User: Which surface of the target, an M48 family metallopeptidase from Eubacteriales, does this minibinder cover?

Target: MRSWEDKNSMKKFTETEIAELKKLAKKYIPGRVAYYAALIPVSYGRIAIRCQKTRWGSCSQKGNLNFNCLLMKLPPEIIDYVVVHELCHRLQMNHSRLFWAEVEKVLPDYKKRRKWLKEFRF

Starting binder: MKDSVDGLTPKDLLALILEYRHPDYSEATDEMIEDGKITEEQAKFILDNGEDFDELGDEVLSQ

The two are predicted to dock like this:
């Protein structure tokens, strides 16, 4: 089992592998963002791909989105959940009932995806 | 970043972030407040310093 607290957890991903994951994410994620942004609907700013170890994504107040390149190792439906989650911050900055209602409109099964991601370990 | 907020250091707060493992810090801090693990001031500190916490996490978890 892979572990984040393991002193070598990031050794599973060399610099070359990270570069490849960033390349894949830059090709794939913008299309998913555009697709879901049209369905919600919301606008968004720039999309950046990063590989930070502590979060899967973020949405700034200006609508600029960041996504973790490690998302490319996850099932497509989980990638979509993270995309929808960050886009819904364009409507609701906190995680109120209103926020989750927006997520649910687009992803009726979001609770299963959220649980999967919370339990996921590399 | 500040050395501490309401008695917890940035590294203490990072450990909670890693425990809660939500897509973003906003969801993690909302749940931490709900569970009584952090104060609203500590949550604001995390959210205002997100990139610093990204870098701290990279340092702590890197080799």
């Amino acid at each position: 089992m892979r572990s984040w607290e393991d002193k070598n957890s990031m050794k599973k991903f060399t610099e070359t592998e990270i570069a490849e994951l960033k390349k894949l994410a830059k090709k794939y994620i913008p299309g998913r963002v555009a697709y879901y942004a049209a369905l919600i609907p919301v606008s968004y700013g720039r999309i950046a791909i990063r590989c930070q170890k502590t979060r899967w994504g973020s949405c700034s107040q200006k609508g600029n989105l960041n996504f973790n390149c490690l998302l490319m190792k996850l099932p497509p439906e989980i990638i979509d959940y993270v995309v929808v989650h960050e886009l819904c911050h364009r409507l609701q900055m906190n995680h109120s009932r209103l926020f989750w209602a927006e997520v649910e409109k687009v992803l009726p099964d979001y609770k299963k995806r959220r649980k999967w991601l919370k339990e996921f370990r590399f | 970043m500040k050395d501490s907020v309401d008695g917890l250091t940035p590294k203490d707060l990072l450990a909670l972030i890693l425990e809660y493992r939500h897509p973003d810090y906003s969801e993690a801090t909302d749940e931490m407040i709900e569970d009584g693990k952090i104060t609203e001031e500590q949550a604001k500190f995390i959210l205002d310093n997100g990139e610093d916490f990204d870098e701290l996490g990279d340092e702590v978890l890197s080799q």

Model: It covers the target's stretch from Gln52 to Gly57, a neighbouring patch containing His85, His89 and His95, and the positively charged Arg114, Lys118 and Arg121. All structures and binding outcomes here are computed predictions, with no experimental measurement behind them.

User: What does Asp54Leu do, in the binder's third helix?

Model: Asp54 rests against target Gln52 and forms a salt bridge with Arg55. The mutant ranks far lower, and the model cannot place it reliably. Leucine probably fails to replace the charge pairing.

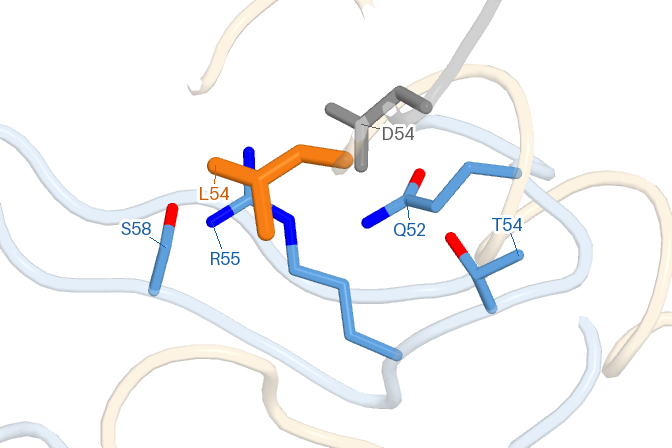
Asp54Leu, laid onto the earlier pose near Gln52 and Arg55, with the old side chain gray, the new one orange and target residues blue. The close-ups each come from a single predicted structure, whose polar contacts are dashed; the discussion ignores those that don't recur across predictions.

User: And Asp30Phe, in the second helix?

Model: Asp30 lies against target His95, hydrogen bonding to its side chain and backbone. The ranking is about level, so the starting design stays. Phenylalanine still leans on His95, which may offset the lost bonds.

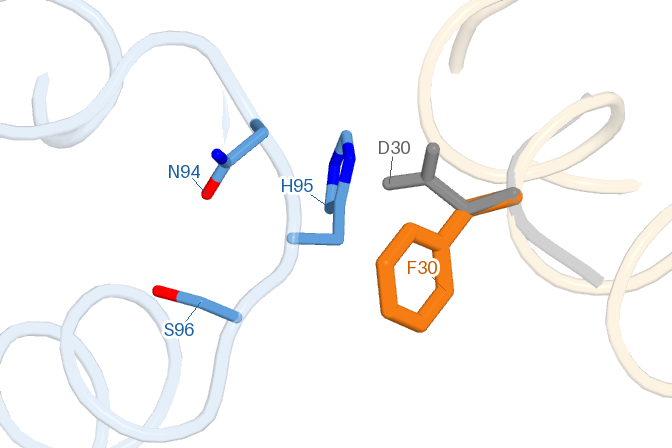
Asp30Phe beside target Asn94, His95 and Ser96.

User: What about Leu18His, in the first helix?

Model: Leu18 sits against target Thr54. Histidine comes out far behind in the prediction, with no dependable binding arrangement. A polar ring may be a poor substitute for this small hydrophobic contact.

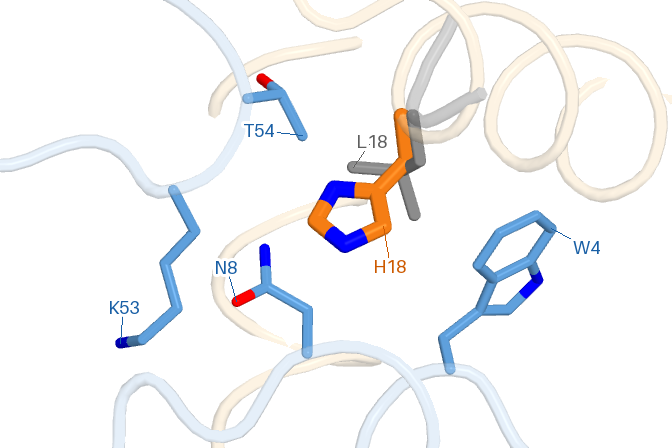
Leu18His near target Trp4, Lys53 and Thr54.

User: How does Asp30Pro fare?

Model: It also removes the aspartate that bonds to target His95. This mutant ranks much lower, and its placement is uncertain. Since phenylalanine is tolerated, the likely cause is proline disrupting the helix.

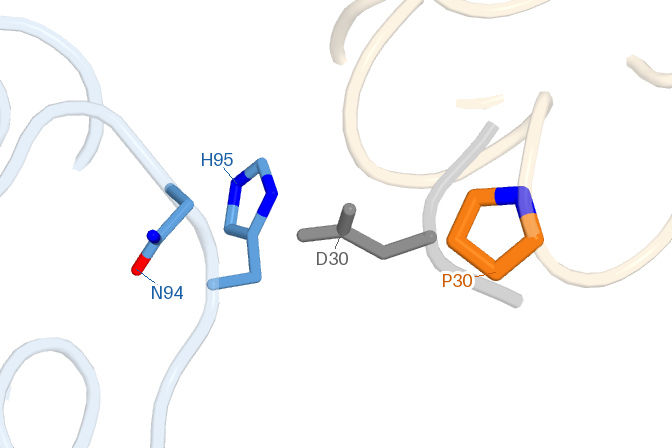
Asp30Pro beside target Asn94 and His95.

User: What happens with Pro23His, in the loop after the first helix?

Model: Pro23 makes backbone hydrogen bonds with target Trp56 and Gly57 and nestles against Tyr81 and His85. Histidine ranks lower. No clear complex emerges, perhaps because its ring is too large or polar for this spot.

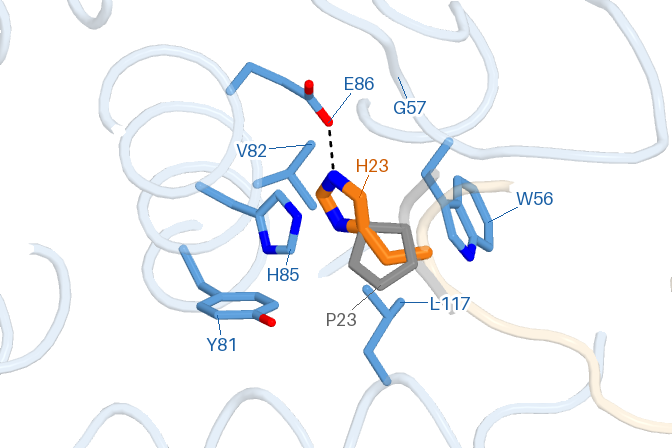
Pro23His among target Trp56, Gly57, Tyr81 and His85.

User: And Pro23Val?

Model: Replacing the same proline, beside target Tyr81 and His85, with valine comes out ahead, giving the best design so far. Val23 keeps the backbone bonds and ring contacts and adds target Val82. A compact hydrophobic group seems to fill the space better, although binder Ser26 and Glu27 each lose a hydrogen bond.

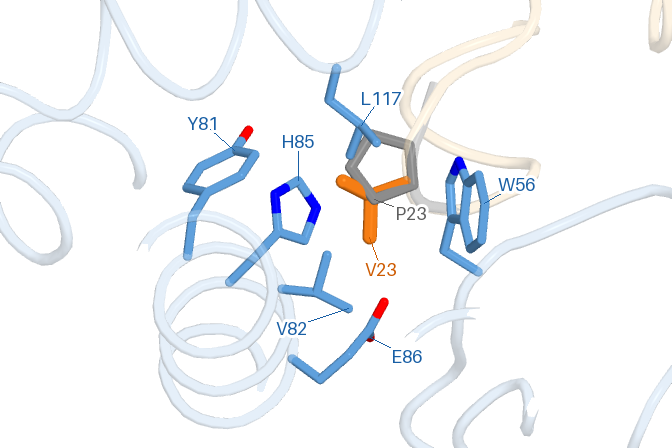
Pro23Val among target Tyr81, Val82 and His85.

User: With Val23 carried forward, what does Ser62Ala do?

Model: Ser62, near the end of the third helix, now only grazes target Lys12 and Lys53. The ranking hardly moves, and the mutation is not kept. Alanine makes no lasting contact, suggesting that this position contributes little.

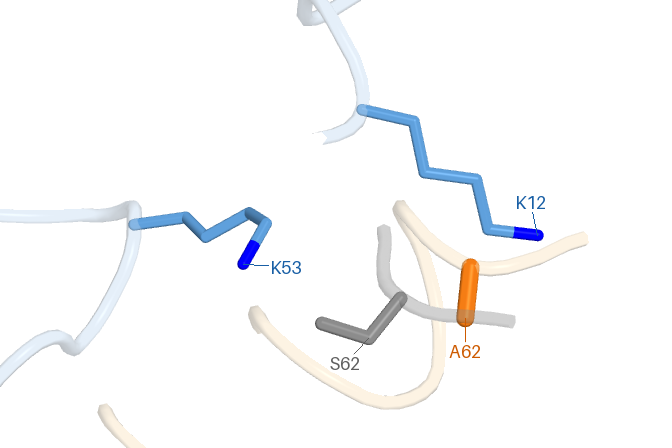
Ser62Ala near target Lys12 and Lys53.

User: What about Asp24Gln, in the loop?

Model: Asp24 hydrogen bonds to target His85 and His89, close to the similarly charged Glu86. Glutamine ranks far lower and leaves the binder's position unresolved. The short carboxylate's fit to both histidines apparently outweighs any repulsion.

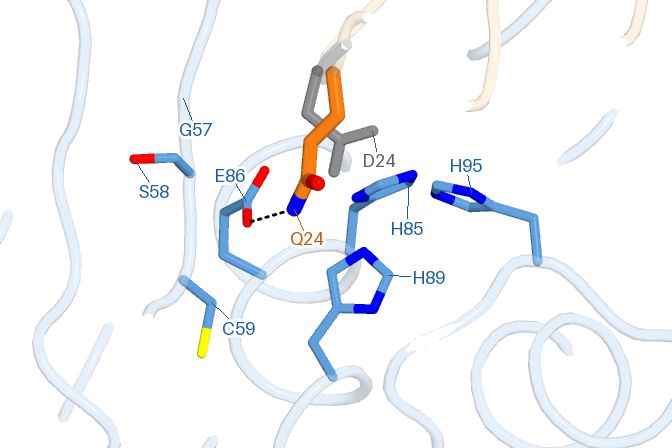
Asp24Gln facing target His85, Glu86 and His89.

User: And Glu27Ile, in the second helix?

Model: Glu27 lies against target His85, His95 and Trp100 and pairs with Arg114. The mutant falls far behind in the prediction. Isoleucine touches the same three rings but cannot make the salt bridge, which is the likely cost, even though binder Glu31 now pairs with Arg114.

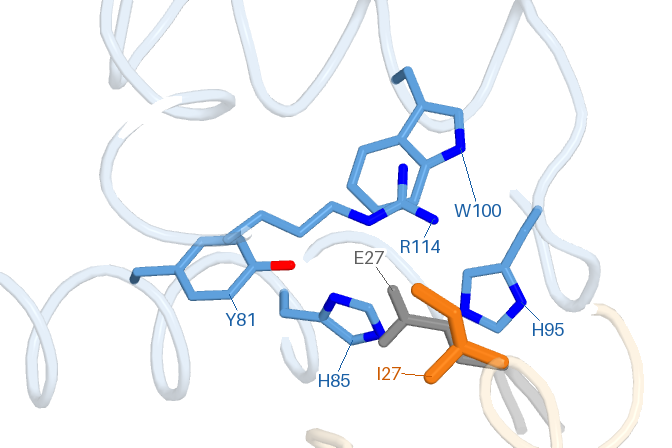
Glu27Ile among target His85, His95, Trp100 and Arg114.

User: Does Gln63Met change anything, at the binder's tail?

Model: Gln63 only brushes target Lys12. The two designs rank about equally, so glutamine stays. Methionine makes equally faint contact, as suits a position at the edge.

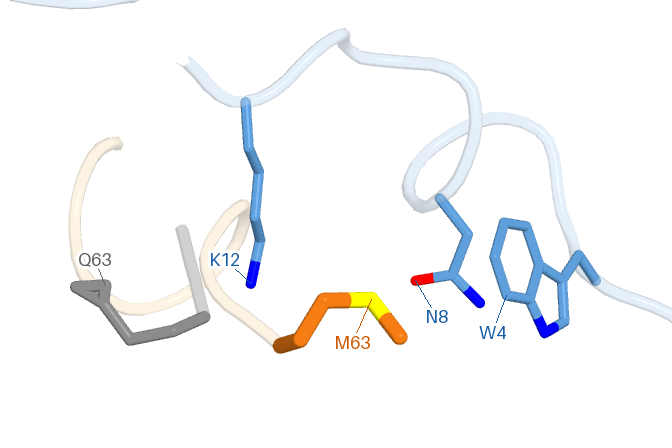
Gln63Met near target Asn8 and Lys12, with the old binder laid onto the new pose.

User: What does Asp58Glu do, in the third helix?

Model: Asp58 hydrogen bonds to the backbone of target Lys53. Glutamate ranks higher and joins Val23 in the best design so far. It loses that bond and merely skims target Arg50, Cys51 and Gln52, so its own contacts don't explain the gain. The benefit may be indirect: binder Leu18 and Arg21 now reach target Lys53, and binder Ile17 meets target Thr54.

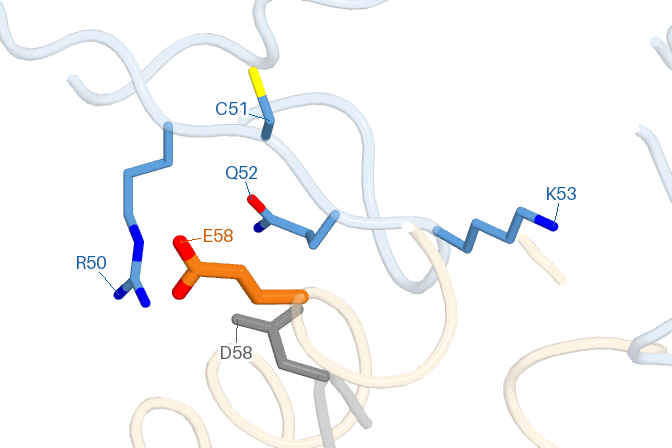
Asp58Glu near target Arg50, Cys51, Gln52 and Lys53.

User: How about the same lengthening with Asp54Glu?

Model: Asp54 now forms salt bridges with target Arg50 and Arg55 and hydrogen bonds to Gln52. This step comes out far behind. Glutamate keeps Gln52 and Arg55 but loses Arg50, and the new contacts of binder Ile17, Leu18 and Arg21 disappear. Length seems to matter here as well as charge.

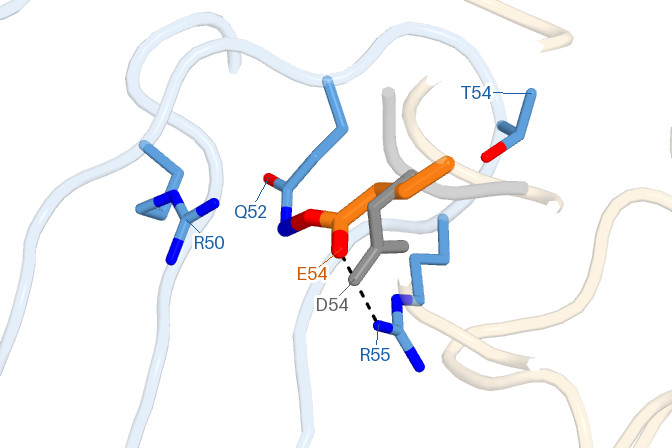
Asp54Glu beside target Arg50, Gln52 and Arg55.

User: And the shorter Asp54Ser?

Model: It replaces the aspartate linking target Arg50, Gln52 and Arg55, and it ranks far lower. Serine retains only the Gln52 bond, and the binder shifts on the target. Together with leucine and glutamate, this suggests that the site needs a side chain both short and acidic.

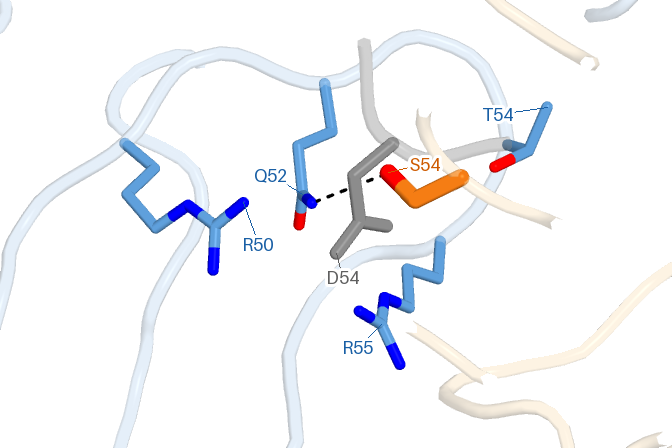
Asp54Ser beside target Arg50, Gln52 and Arg55.

User: What happens with Glu27Val?

Model: At this stage Glu27 hydrogen bonds to target His85, touches Trp100 and pairs with Arg114. Valine ranks much lower. It contacts His95 and Trp100 but makes neither polar link, and binder Glu31 again picks up Arg114. As with isoleucine, hydrophobic contact appears unable to replace the acid, and both branched residues are also less suited to a helix.

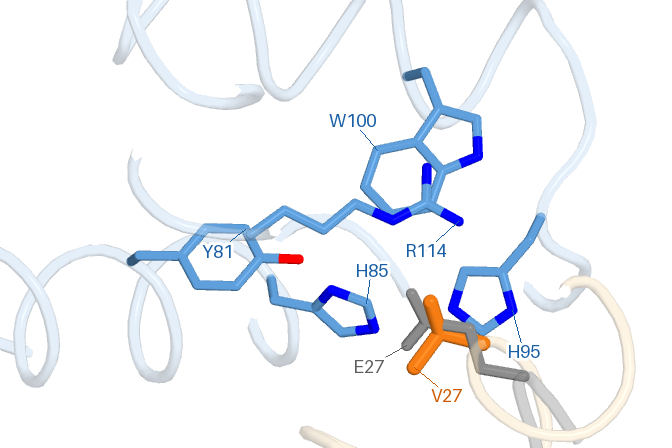
Glu27Val among target His85, His95, Trp100 and Arg114.

User: What about Tyr25Arg, early in the second helix?

Model: Tyr25 hydrogen bonds to target Thr54 and lies against both it and Arg55. Arginine comes out far behind, without a trustworthy predicted complex. It probably sacrifices the ring's snug fit while bringing a positive charge near target Arg55.

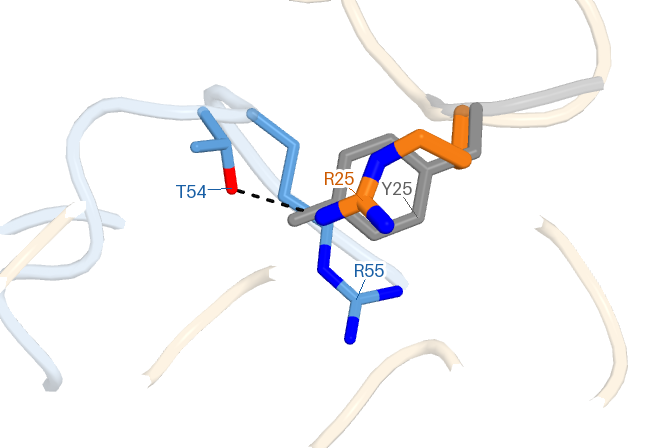
Tyr25Arg beside target Thr54 and Arg55.

User: And His22Ala, in the loop?

Model: His22 rests against target Lys118. Alanine ranks higher and is kept in the best design so far. It only grazes target Trp56 and Lys118, but the backbone of binder Tyr20 now bonds to Lys118, and binder Arg21 settles against Lys118 and Arg121. Removing the ring may let these neighbours move closer. The Ile17, Leu18 and Arg21 contacts gained with Glu58 vanish, so they seem dispensable.

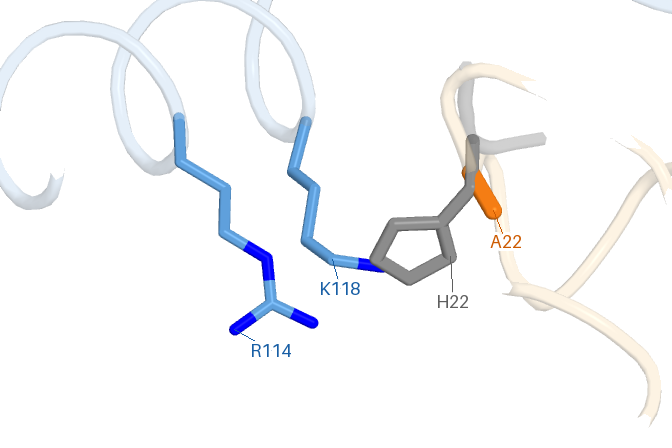
His22Ala near target Arg114 and Lys118.

User: What does Leu18Phe do?

Model: Leu18 still sits against target Thr54. Phenylalanine ranks lower, so leucine stays. The ring keeps Thr54 and adds target Trp4, but binder Arg21 loses its contact with target Lys118, and binder Asp30 no longer rests against His95. Given the histidine result, rings may fit this position less well than leucine.

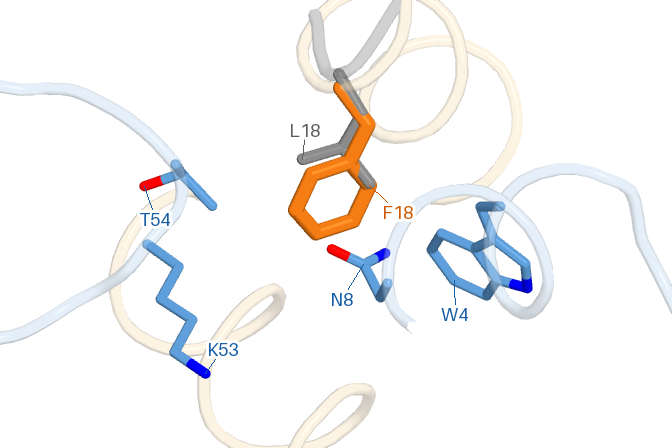
Leu18Phe near target Trp4 and Thr54.

User: Which design is best overall?

Model: The one combining Pro23Val, Asp58Glu and His22Ala. It ranks far higher than the start, and its interface is predicted with confidence.

Final binder: MKDSVDGLTPKDLLALILEYRAVDYSEATDEMIEDGKITEEQAKFILDNGEDFDELGEEVLSQ

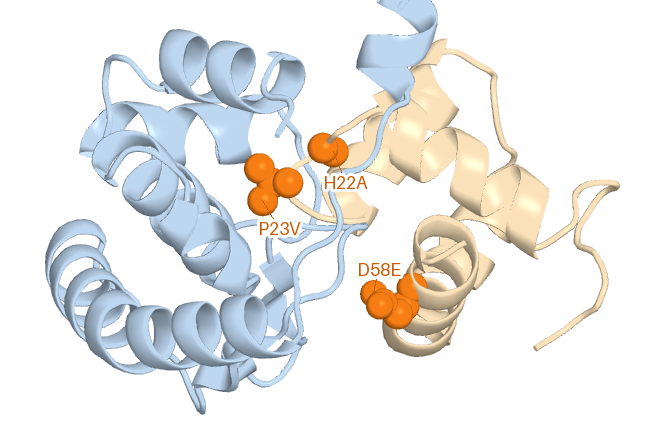
The final complex, with the target pale blue, the binder pale orange and the side chains that differ from the start as orange spheres.

User: So what does this target want from a binder?

Model: The predictions favor three well-placed acids on the binder: Asp24 facing target His85 and His89, Glu27 reaching target Arg114, and Asp54 beside target Gln52 and Arg55. They also favor a compact hydrophobic Val23 against target Tyr81, Val82 and His85, with its backbone bonded to Trp56 and Gly57. Binder Tyr25 and Leu18 supply an aromatic ring and an aliphatic side chain against target Thr54.

A small residue is preferred at binder position 22 and glutamate at 58, probably for indirect reasons, while positions 62 and 63 seem to matter little. The changes to avoid are neutralizing any of the three acids, lengthening Asp54, and putting rings at 18, histidine at 23, arginine at 25 or proline at 30.